# Fitting a minibinder to a MarR-type protein

The surface this binder covers is mostly helical, with aromatic and aliphatic side chains interspersed among charged and polar ones. It belongs to an HTH marR-type domain-containing protein from Agathobacter.

Target sequence: MNEKQEGESHMFICKSDERDRMKSGNLFFQAWREQNEIVRKKHNLKKVEAQILGYLYFANPGETRGTDICKYLQMNKAMVSKTLDALEKRGLVEYQADENDRRFVHYYLADAAKPLCDDWNEIWNHAKSELFHGIPAEQVNIFLQVSRKMYENLIALSFDNQNQEKGKEM

The binder has 82 residues and three helices.

Starting sequence: SLSDVFSKVLKMLVDASKNGKSPKVAIAVAINEIMDYTDEIIDELEDDDDDDDDDREEKEEEIDAAFLLVIFLMAQLDYLSQ

A model of the two together, with the target as the first chain:
Amino acid sequence: MNEKQEGESHMFICKSDERDRMKSGNLFFQAWREQNEIVRKKHNLKKVEAQILGYLYFANPGETRGTDICKYLQMNKAMVSKTLDALEKRGLVEYQADENDRRFVHYYLADAAKPLCDDWNEIWNHAKSELFHGIPAEQVNIFLQVSRKMYENLIALSFDNQNQEKGKEM
Amino acid sequence: SLSDVFSKVLKMLVDASKNGKSPKVAIAVAINEIMDYTDEIIDELEDDDDDDDDDREEKEEEIDAAFLLVIFLMAQLDYLSQ
Repeated sequence: MNEKQEGESHMFICKSDERDRMKSGNLFFQAWREQNEIVRKKHNLKKVEAQILGYLYFANPGETRGTDICKYLQMNKAMVSKTLDALEKRGLVEYQADENDRRFVHYYLADAAKPLCDDWNEIWNHAKSELFHGIPAEQVNIFLQVSRKMYENLIALSFDNQNQEKGKEM
Repeated sequence: SLSDVFSKVLKMLVDASKNGKSPKVAIAVAINEIMDYTDEIIDELEDDDDDDDDDREEKEEEIDAAFLLVIFLMAQLDYLSQ
């Protein structure tokens, strides 16, 4: 038996017992949490540092000012500023002046953050592989398109309700 | 409660859409908010010395619903990342 490969092959394989069928969703998300913690610790990141780097990982250009990070992560300015300074000193984050308004800077992931991004991509891809295991690719594609339309309908309904509430506010 | 977390998350998702911003960041943050909530509730269930059966069952139902919501949002994030 070759036990030296156990750690690498267990990324999304949880120990099973007879209770696990009811708790399969919990085990999936427990593994998700564990893998994210492994990556965070591998890269020597505090939780708040990982959160800000994760923001920059998903953000489009133009949505990466300090104020954008504060708004979306619901963090105070002092915490965000301190964390961005630390990440910049570690070479994980860089910044540039806003192209349209030089009073603002935009933050972005530095090249040194690529190994972190690759690790996050691996977690994401393994999670998808487990969720869609045994499902033909055409059916997965149909599911993604249907669920997107459901999401868009939900947003549209909430948009209309939000506007109606503002109109009735007075 | 999960209802409060969902309302907060939904407002954030609607705001991103209203302002023409990419939903990817908002969806990723929403997933994290919901997962943080489940962490809190799971910790309460593991630390509890005992709650009545109704309170425990309610928390477990919220966790199940939260996980389904996260899977739905993960599908949206996956679609947008294609």

All structures here are computer models, and the effects on binding are predicted from them rather than measured. Every replacement is in the binder. Each mutant is built from, and compared with, the best design so far, called the working design.

## p.Val14Thr, p.Val25Ala, p.Asp39Tyr and p.Gln76Asn

Q: What comes of changing all three helices?

A: The modelled interface improves, and this mutant becomes the working design. Thr14 adds a hydrogen bond to target Ser158, while Ala25 loses touch with target Tyr72. Tyr39 gives up a salt bridge to target Arg33 but lies against both Arg33 and Phe29. Asn76 trades a hydrogen bond with the target's Ser147 side chain for one with Arg148. No replacement can be credited alone.

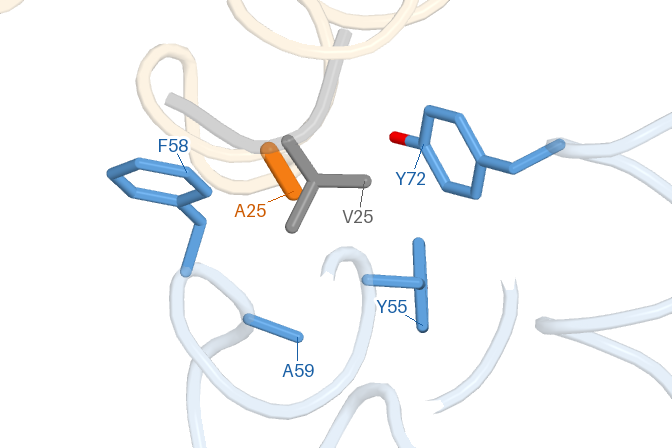
p.Val25Ala near target Tyr55, Phe58 and Tyr72, with the old side chain gray, the new one orange and target residues blue. Only one of the repeated predictions is pictured each time, with dashes for its possible hydrogen bonds; the text goes by what most predictions agree on, which may be fewer bonds.

## p.Lys18Asn

Q: Does removing a charge from helix 1 matter?

A: Predicted binding is essentially unchanged. Asn18 still meets target Phe159. Losing a hydrogen bond to target Gln162 may offset relief from repulsion by target Lys166. Lys18 stays.

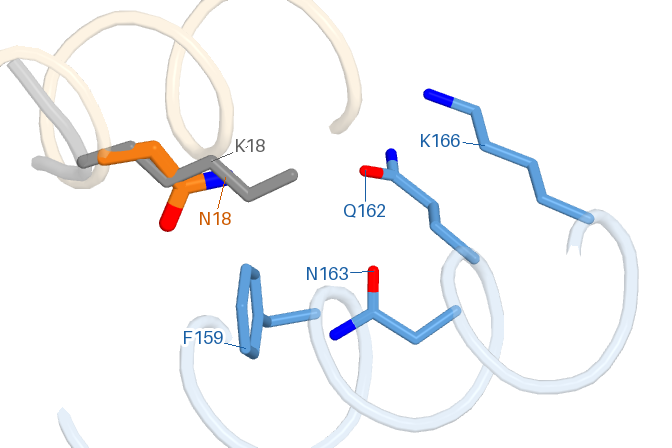
p.Lys18Asn near target Phe159, Gln162 and Lys166.

## p.Leu10Arg, p.Asp15Asn, p.Ile27Thr and p.Met35Leu

Q: How do helices 1 and 2 take these replacements?

A: The mutant is predicted to bind worse and is dropped. Arg10 leaves target Ser158, and binder Thr14 loses its hydrogen bond there. Thr27 exchanges nonpolar contact with target Tyr151 for a hydrogen bond. Asn15 has no steady partner, and Leu35 keeps methionine's. Lost hydrophobic packing is a plausible cause.

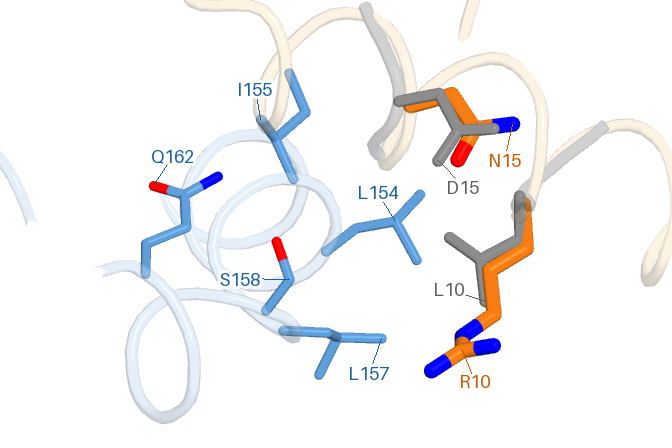
p.Leu10Arg and p.Asp15Asn near target Leu154, Ser158 and Gln162.

## p.Lys18Gln

Q: What about a longer amide at position 18?

A: Glutamine is predicted to be tolerated, with no gain to carry forward. Like asparagine, it keeps contact with target Phe159 but lacks the bond to Gln162, suggesting that lysine is dispensable.

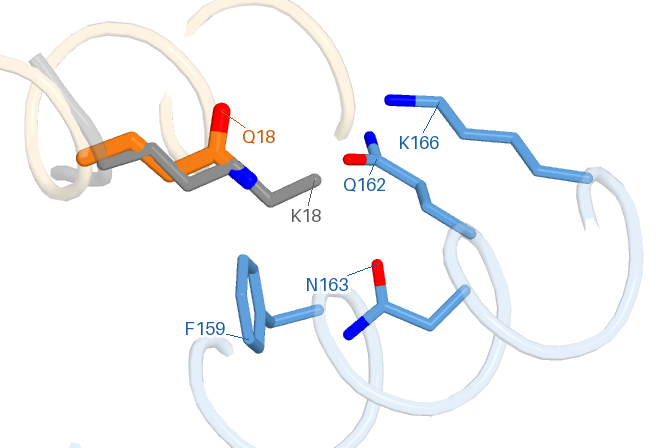
p.Lys18Gln beside target Phe159, Gln162 and Lys166.

## p.Leu10Lys, p.Ile42Asn, p.Met74Leu and p.Asn76Ser

Q: What does this combination do across the three helices?

A: The modelled interaction gets weaker, so none of it is kept. Lys10 loses target Ser158, and Asn42 swaps packing around target Phe29 for a hydrogen bond to Asn26. Leu74 no longer reaches target Phe28 or Trp32, and Ser76 lacks asparagine's hydrogen bonds. Any of these losses could contribute.

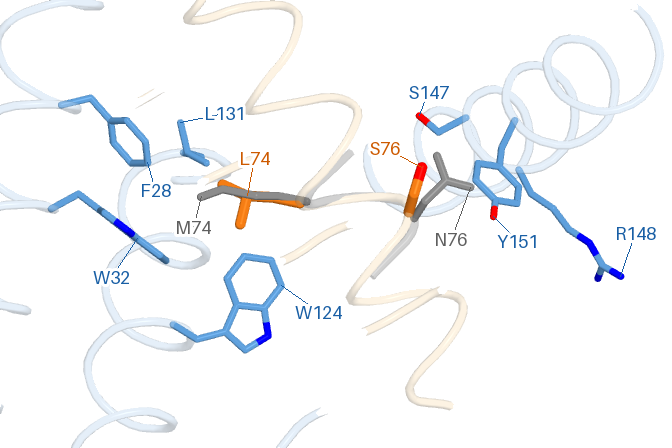
p.Met74Leu and p.Asn76Ser among target Phe28, Trp32, Trp124, Arg148 and Tyr151.

## p.Leu80Gln

Q: Can the end of helix 3 be more polar?

A: Predicted binding stays about level. Gln80 gives up leucine's contact with target Arg148, which apparently matters little or is offset by shifts elsewhere. Leu80 remains.

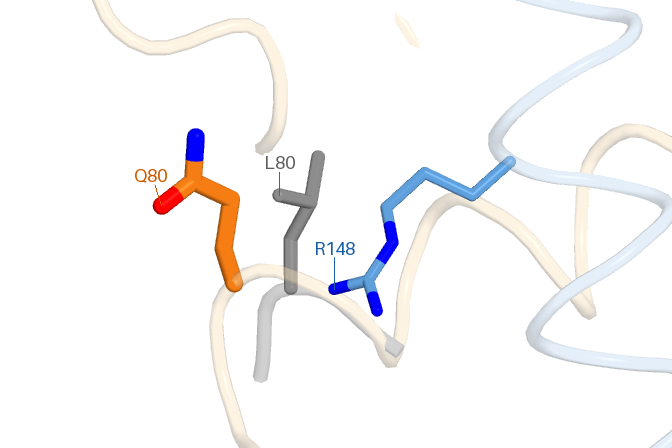
p.Leu80Gln beside target Arg148.

## p.Ser22Thr, p.Asp43Glu, p.Phe72Met and p.Leu73Glu

Q: What follows when a loop changes along with helices 2 and 3?

A: The modelled interface deteriorates sharply, and the mutant is discarded. Thr22 loses target Asn60 and Glu63, Glu43 loses the salt bridge to target Arg33, and Met72 loses target Ser147. Glu73 hydrogen-bonds to target Tyr151, but placing a charge against that ring may cost more than the bond returns.

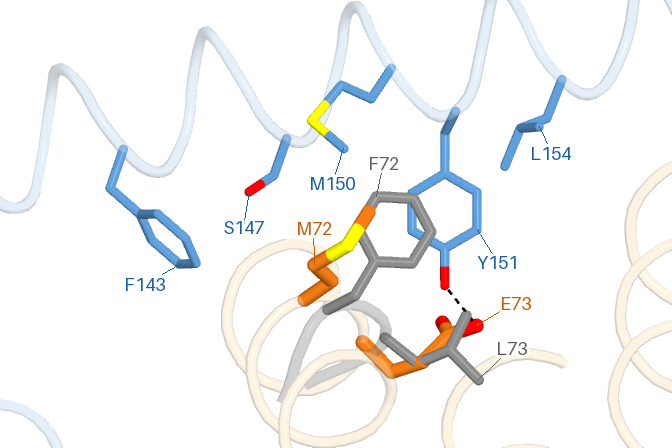
p.Phe72Met and p.Leu73Glu near target Ser147, Met150 and Tyr151.

## p.Asp43His, p.Met74Pro, p.Ala75Pro and p.Leu80Asn

Q: How does a set with adjacent prolines in helix 3 fare?

A: Predicted binding is greatly reduced, and the working design stands. The mutant cannot be placed reliably, so the fate of the old contacts, including those with target Arg33, Trp124 and Phe143, is unknown. Proline lacks the backbone hydrogen that helical bonding needs, so the pair probably disrupts helix 3.

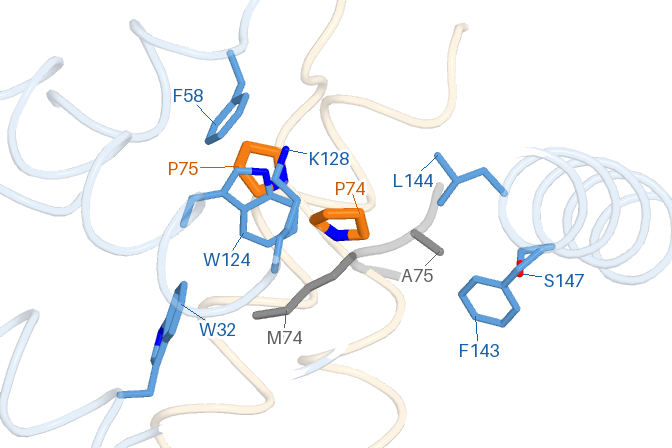
p.Met74Pro and p.Ala75Pro laid onto the working design's pose, near target Trp32, Trp124 and Phe143.

## p.Leu10Met

Q: Can methionine stand in for leucine on helix 1?

A: The replacement is predicted to be tolerated, though it is not adopted. Met10 loses target Ser158 but still rests against Leu154, and that hydrophobic contact may be enough.

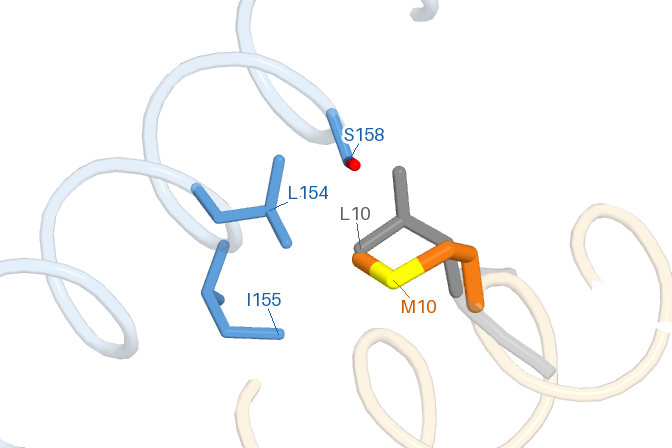
p.Leu10Met beside target Leu154, Ile155 and Ser158.

## p.Thr14Pro, p.Lys21Glu, p.Leu77Ala and p.Asp78Ser

Q: What do a proline, a charge reversal and two smaller side chains do together?

A: They are predicted to be severely damaging and are left behind. Pro14 loses target Ser158 and Phe159 and may distort helix 1. In the loop, Glu21 forfeits a salt bridge to target Asp68. On helix 3, Ala77 loses target Phe58, and Ser78 loses the salt bridge to target Lys128. Their individual costs cannot be separated.

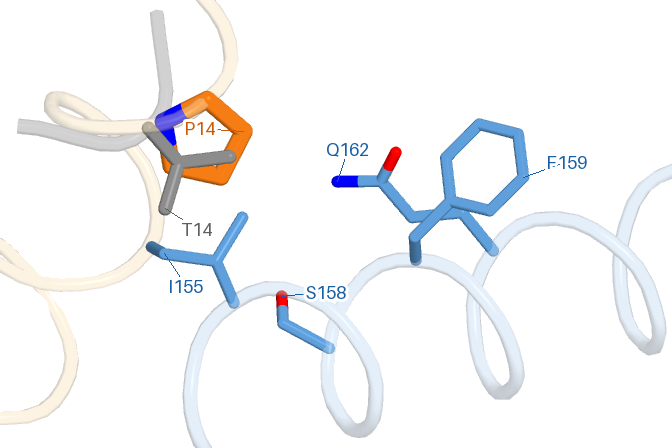
p.Thr14Pro near target Ser158, Phe159 and Gln162.

## p.Ala75Phe

Q: What happens when a methyl group on helix 3 gains a ring?

A: Predicted binding is improved, and Phe75 joins the working design. Alanine touches only target Phe143, whereas phenylalanine also reaches Trp124, Lys128, Phe132 and Leu144. The ring appears to fill a largely hydrophobic pocket that alanine leaves open.

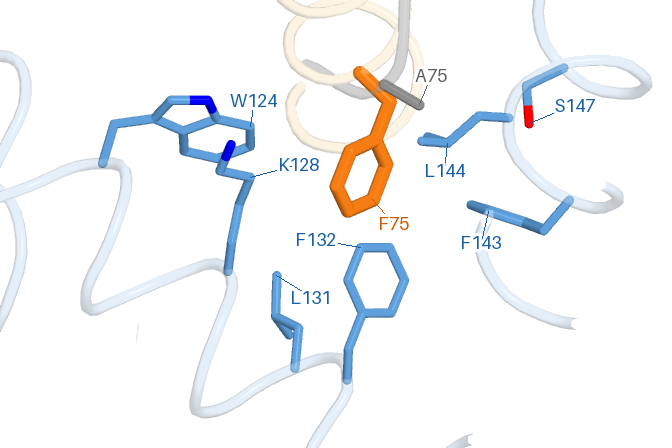
p.Ala75Phe among target Trp124, Lys128, Phe132, Phe143 and Leu144.

## p.Ile27Leu

Q: Does branching matter at this helix 2 position?

A: The modelled interaction is about as strong as before. Both isomers lean on target Tyr151, which seems to accept either shape. Ile27 is retained.

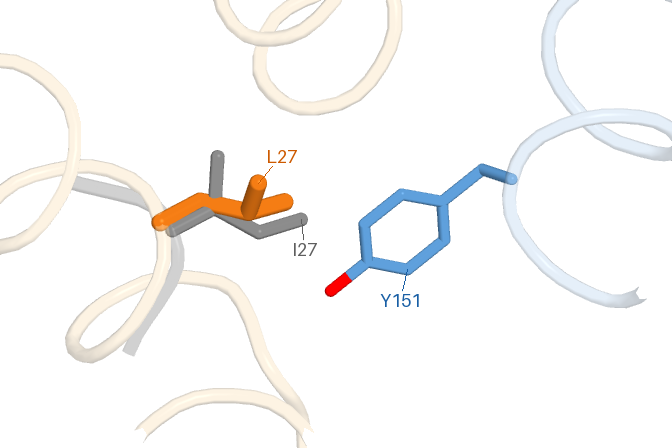
p.Ile27Leu beside target Tyr151.

## p.Asp78Glu

Q: How does a longer acid suit helix 3?

A: It is predicted to be neutral, so Asp78 stays. Glu78 loses contact with target Trp124, including a hydrogen bond, but preserves the salt bridge to Lys128. The charge pairing may be what counts.

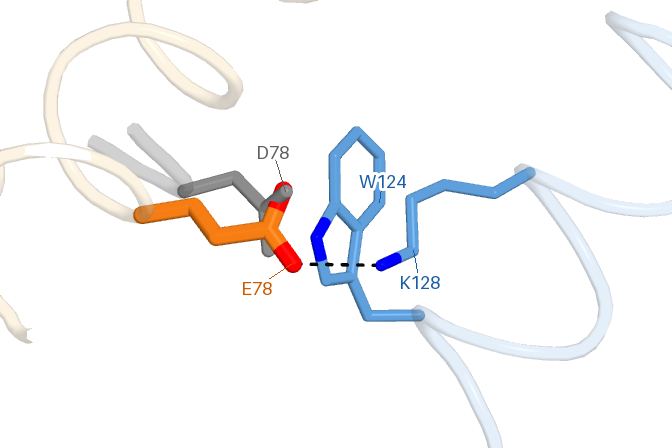
p.Asp78Glu near target Trp124 and Lys128.

## p.Asn76Tyr

Q: What does an aromatic ring do next to binder Phe75?

A: This mutant is predicted to bind far worse and is set aside. Tyr76 touches target Arg148 and Tyr151 just as asparagine does, so its partners alone do not explain the drop. Binder Ile27, Thr38 and Tyr39 lose contacts while others gain them, hinting that the bulk shifts the binder's seating.

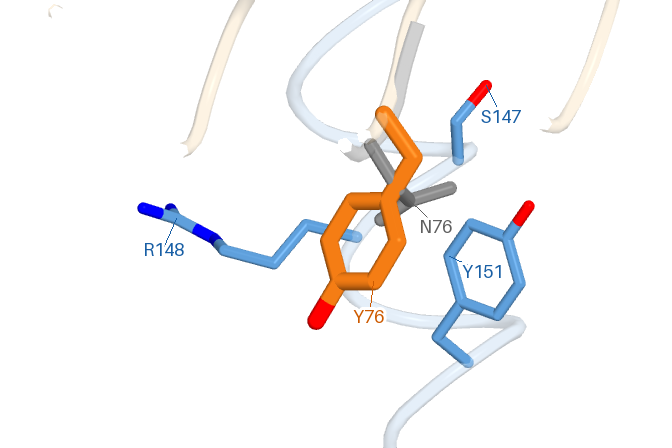
p.Asn76Tyr near target Ser147, Arg148 and Tyr151.

## p.Val29Thr

Q: Does swapping a methyl for a hydroxyl affect helix 2?

A: Predicted binding hardly moves, and Val29 is kept. Threonine has nearly the same shape, which probably explains why contact with target Tyr72 persists.

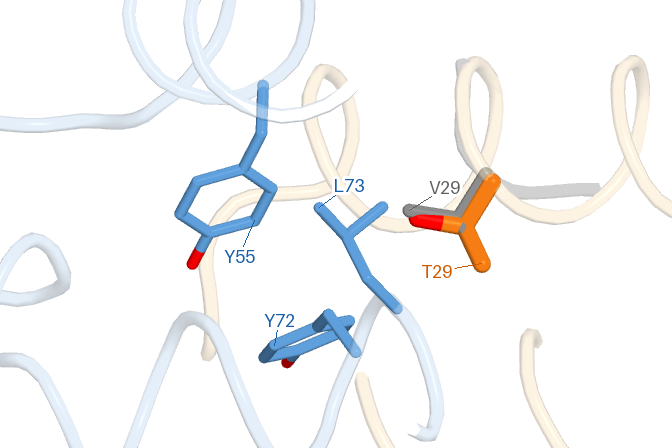
p.Val29Thr beside target Tyr55, Tyr72 and Leu73.

## p.Ala28Gly, p.Glu60Val, p.Ile71Leu and p.Phe75Trp

Q: How does a larger ring at position 75 fare in this company?

A: The modelled interface deteriorates, and the mutant is not kept. Trp75 adds target Leu131 to phenylalanine's partners, and Val60 finds target Met22. However, Leu71 loses target Phe28, and Gly28 loses target Phe58 and may loosen helix 2. Tryptophan's own effect remains unresolved.

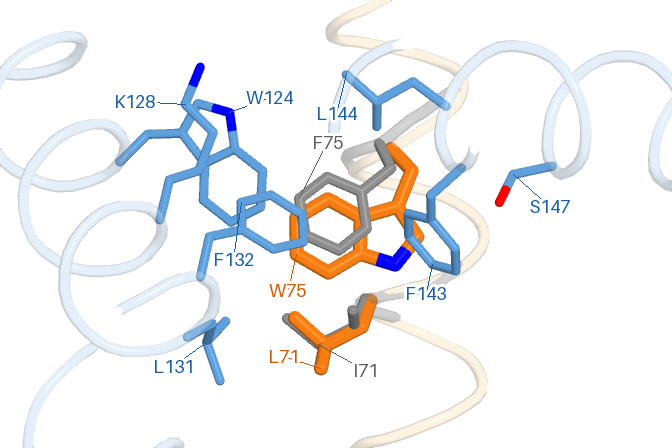
p.Phe75Trp and p.Ile71Leu among target Trp124, Leu131, Phe132 and Phe143.

## The resulting design

The best design carries p.Val14Thr, p.Val25Ala, p.Asp39Tyr, p.Ala75Phe and p.Gln76Asn. It is predicted to bind better than the start, with a confidently modelled interface.

Final sequence: SLSDVFSKVLKMLTDASKNGKSPKAAIAVAINEIMDYTYEIIDELEDDDDDDDDDREEKEEEIDAAFLLVIFLMFNLDYLSQ

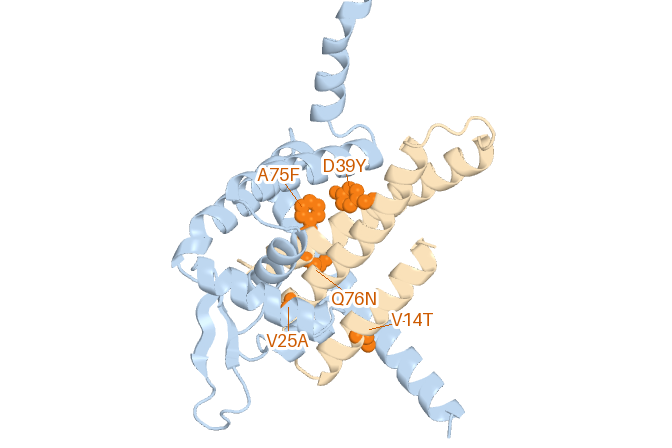
The final complex, with the target pale blue, the binder pale orange and side chains that differ from the start as orange spheres.

## What this target wants

The predictions favor a hydrophobic face on an intact helix 3. The clearest preference is phenylalanine over alanine at binder position 75, amid target Trp124, Phe132 and Phe143. Nearby, binder Met74 meets target Phe28 and Trp32, while binder Phe72 and Leu73 cover target Tyr151. On helix 2, Met35 and Tyr39 lie against target Phe29.

Polar contacts complete the favored design: binder Thr14 with target Ser158, binder Asp43 with target Arg33, and either acid at binder position 78 with target Lys128. Binder positions 10, 18, 27, 29 and 80 accept the modest single replacements tried.

The predictions argue against a bulky ring at position 76, where compact asparagine fares much better. With less certainty, since these replacements come in groups, they also disfavor prolines within helices, charges at binder positions 10 and 73, and trimming the side chains that reach target Phe58.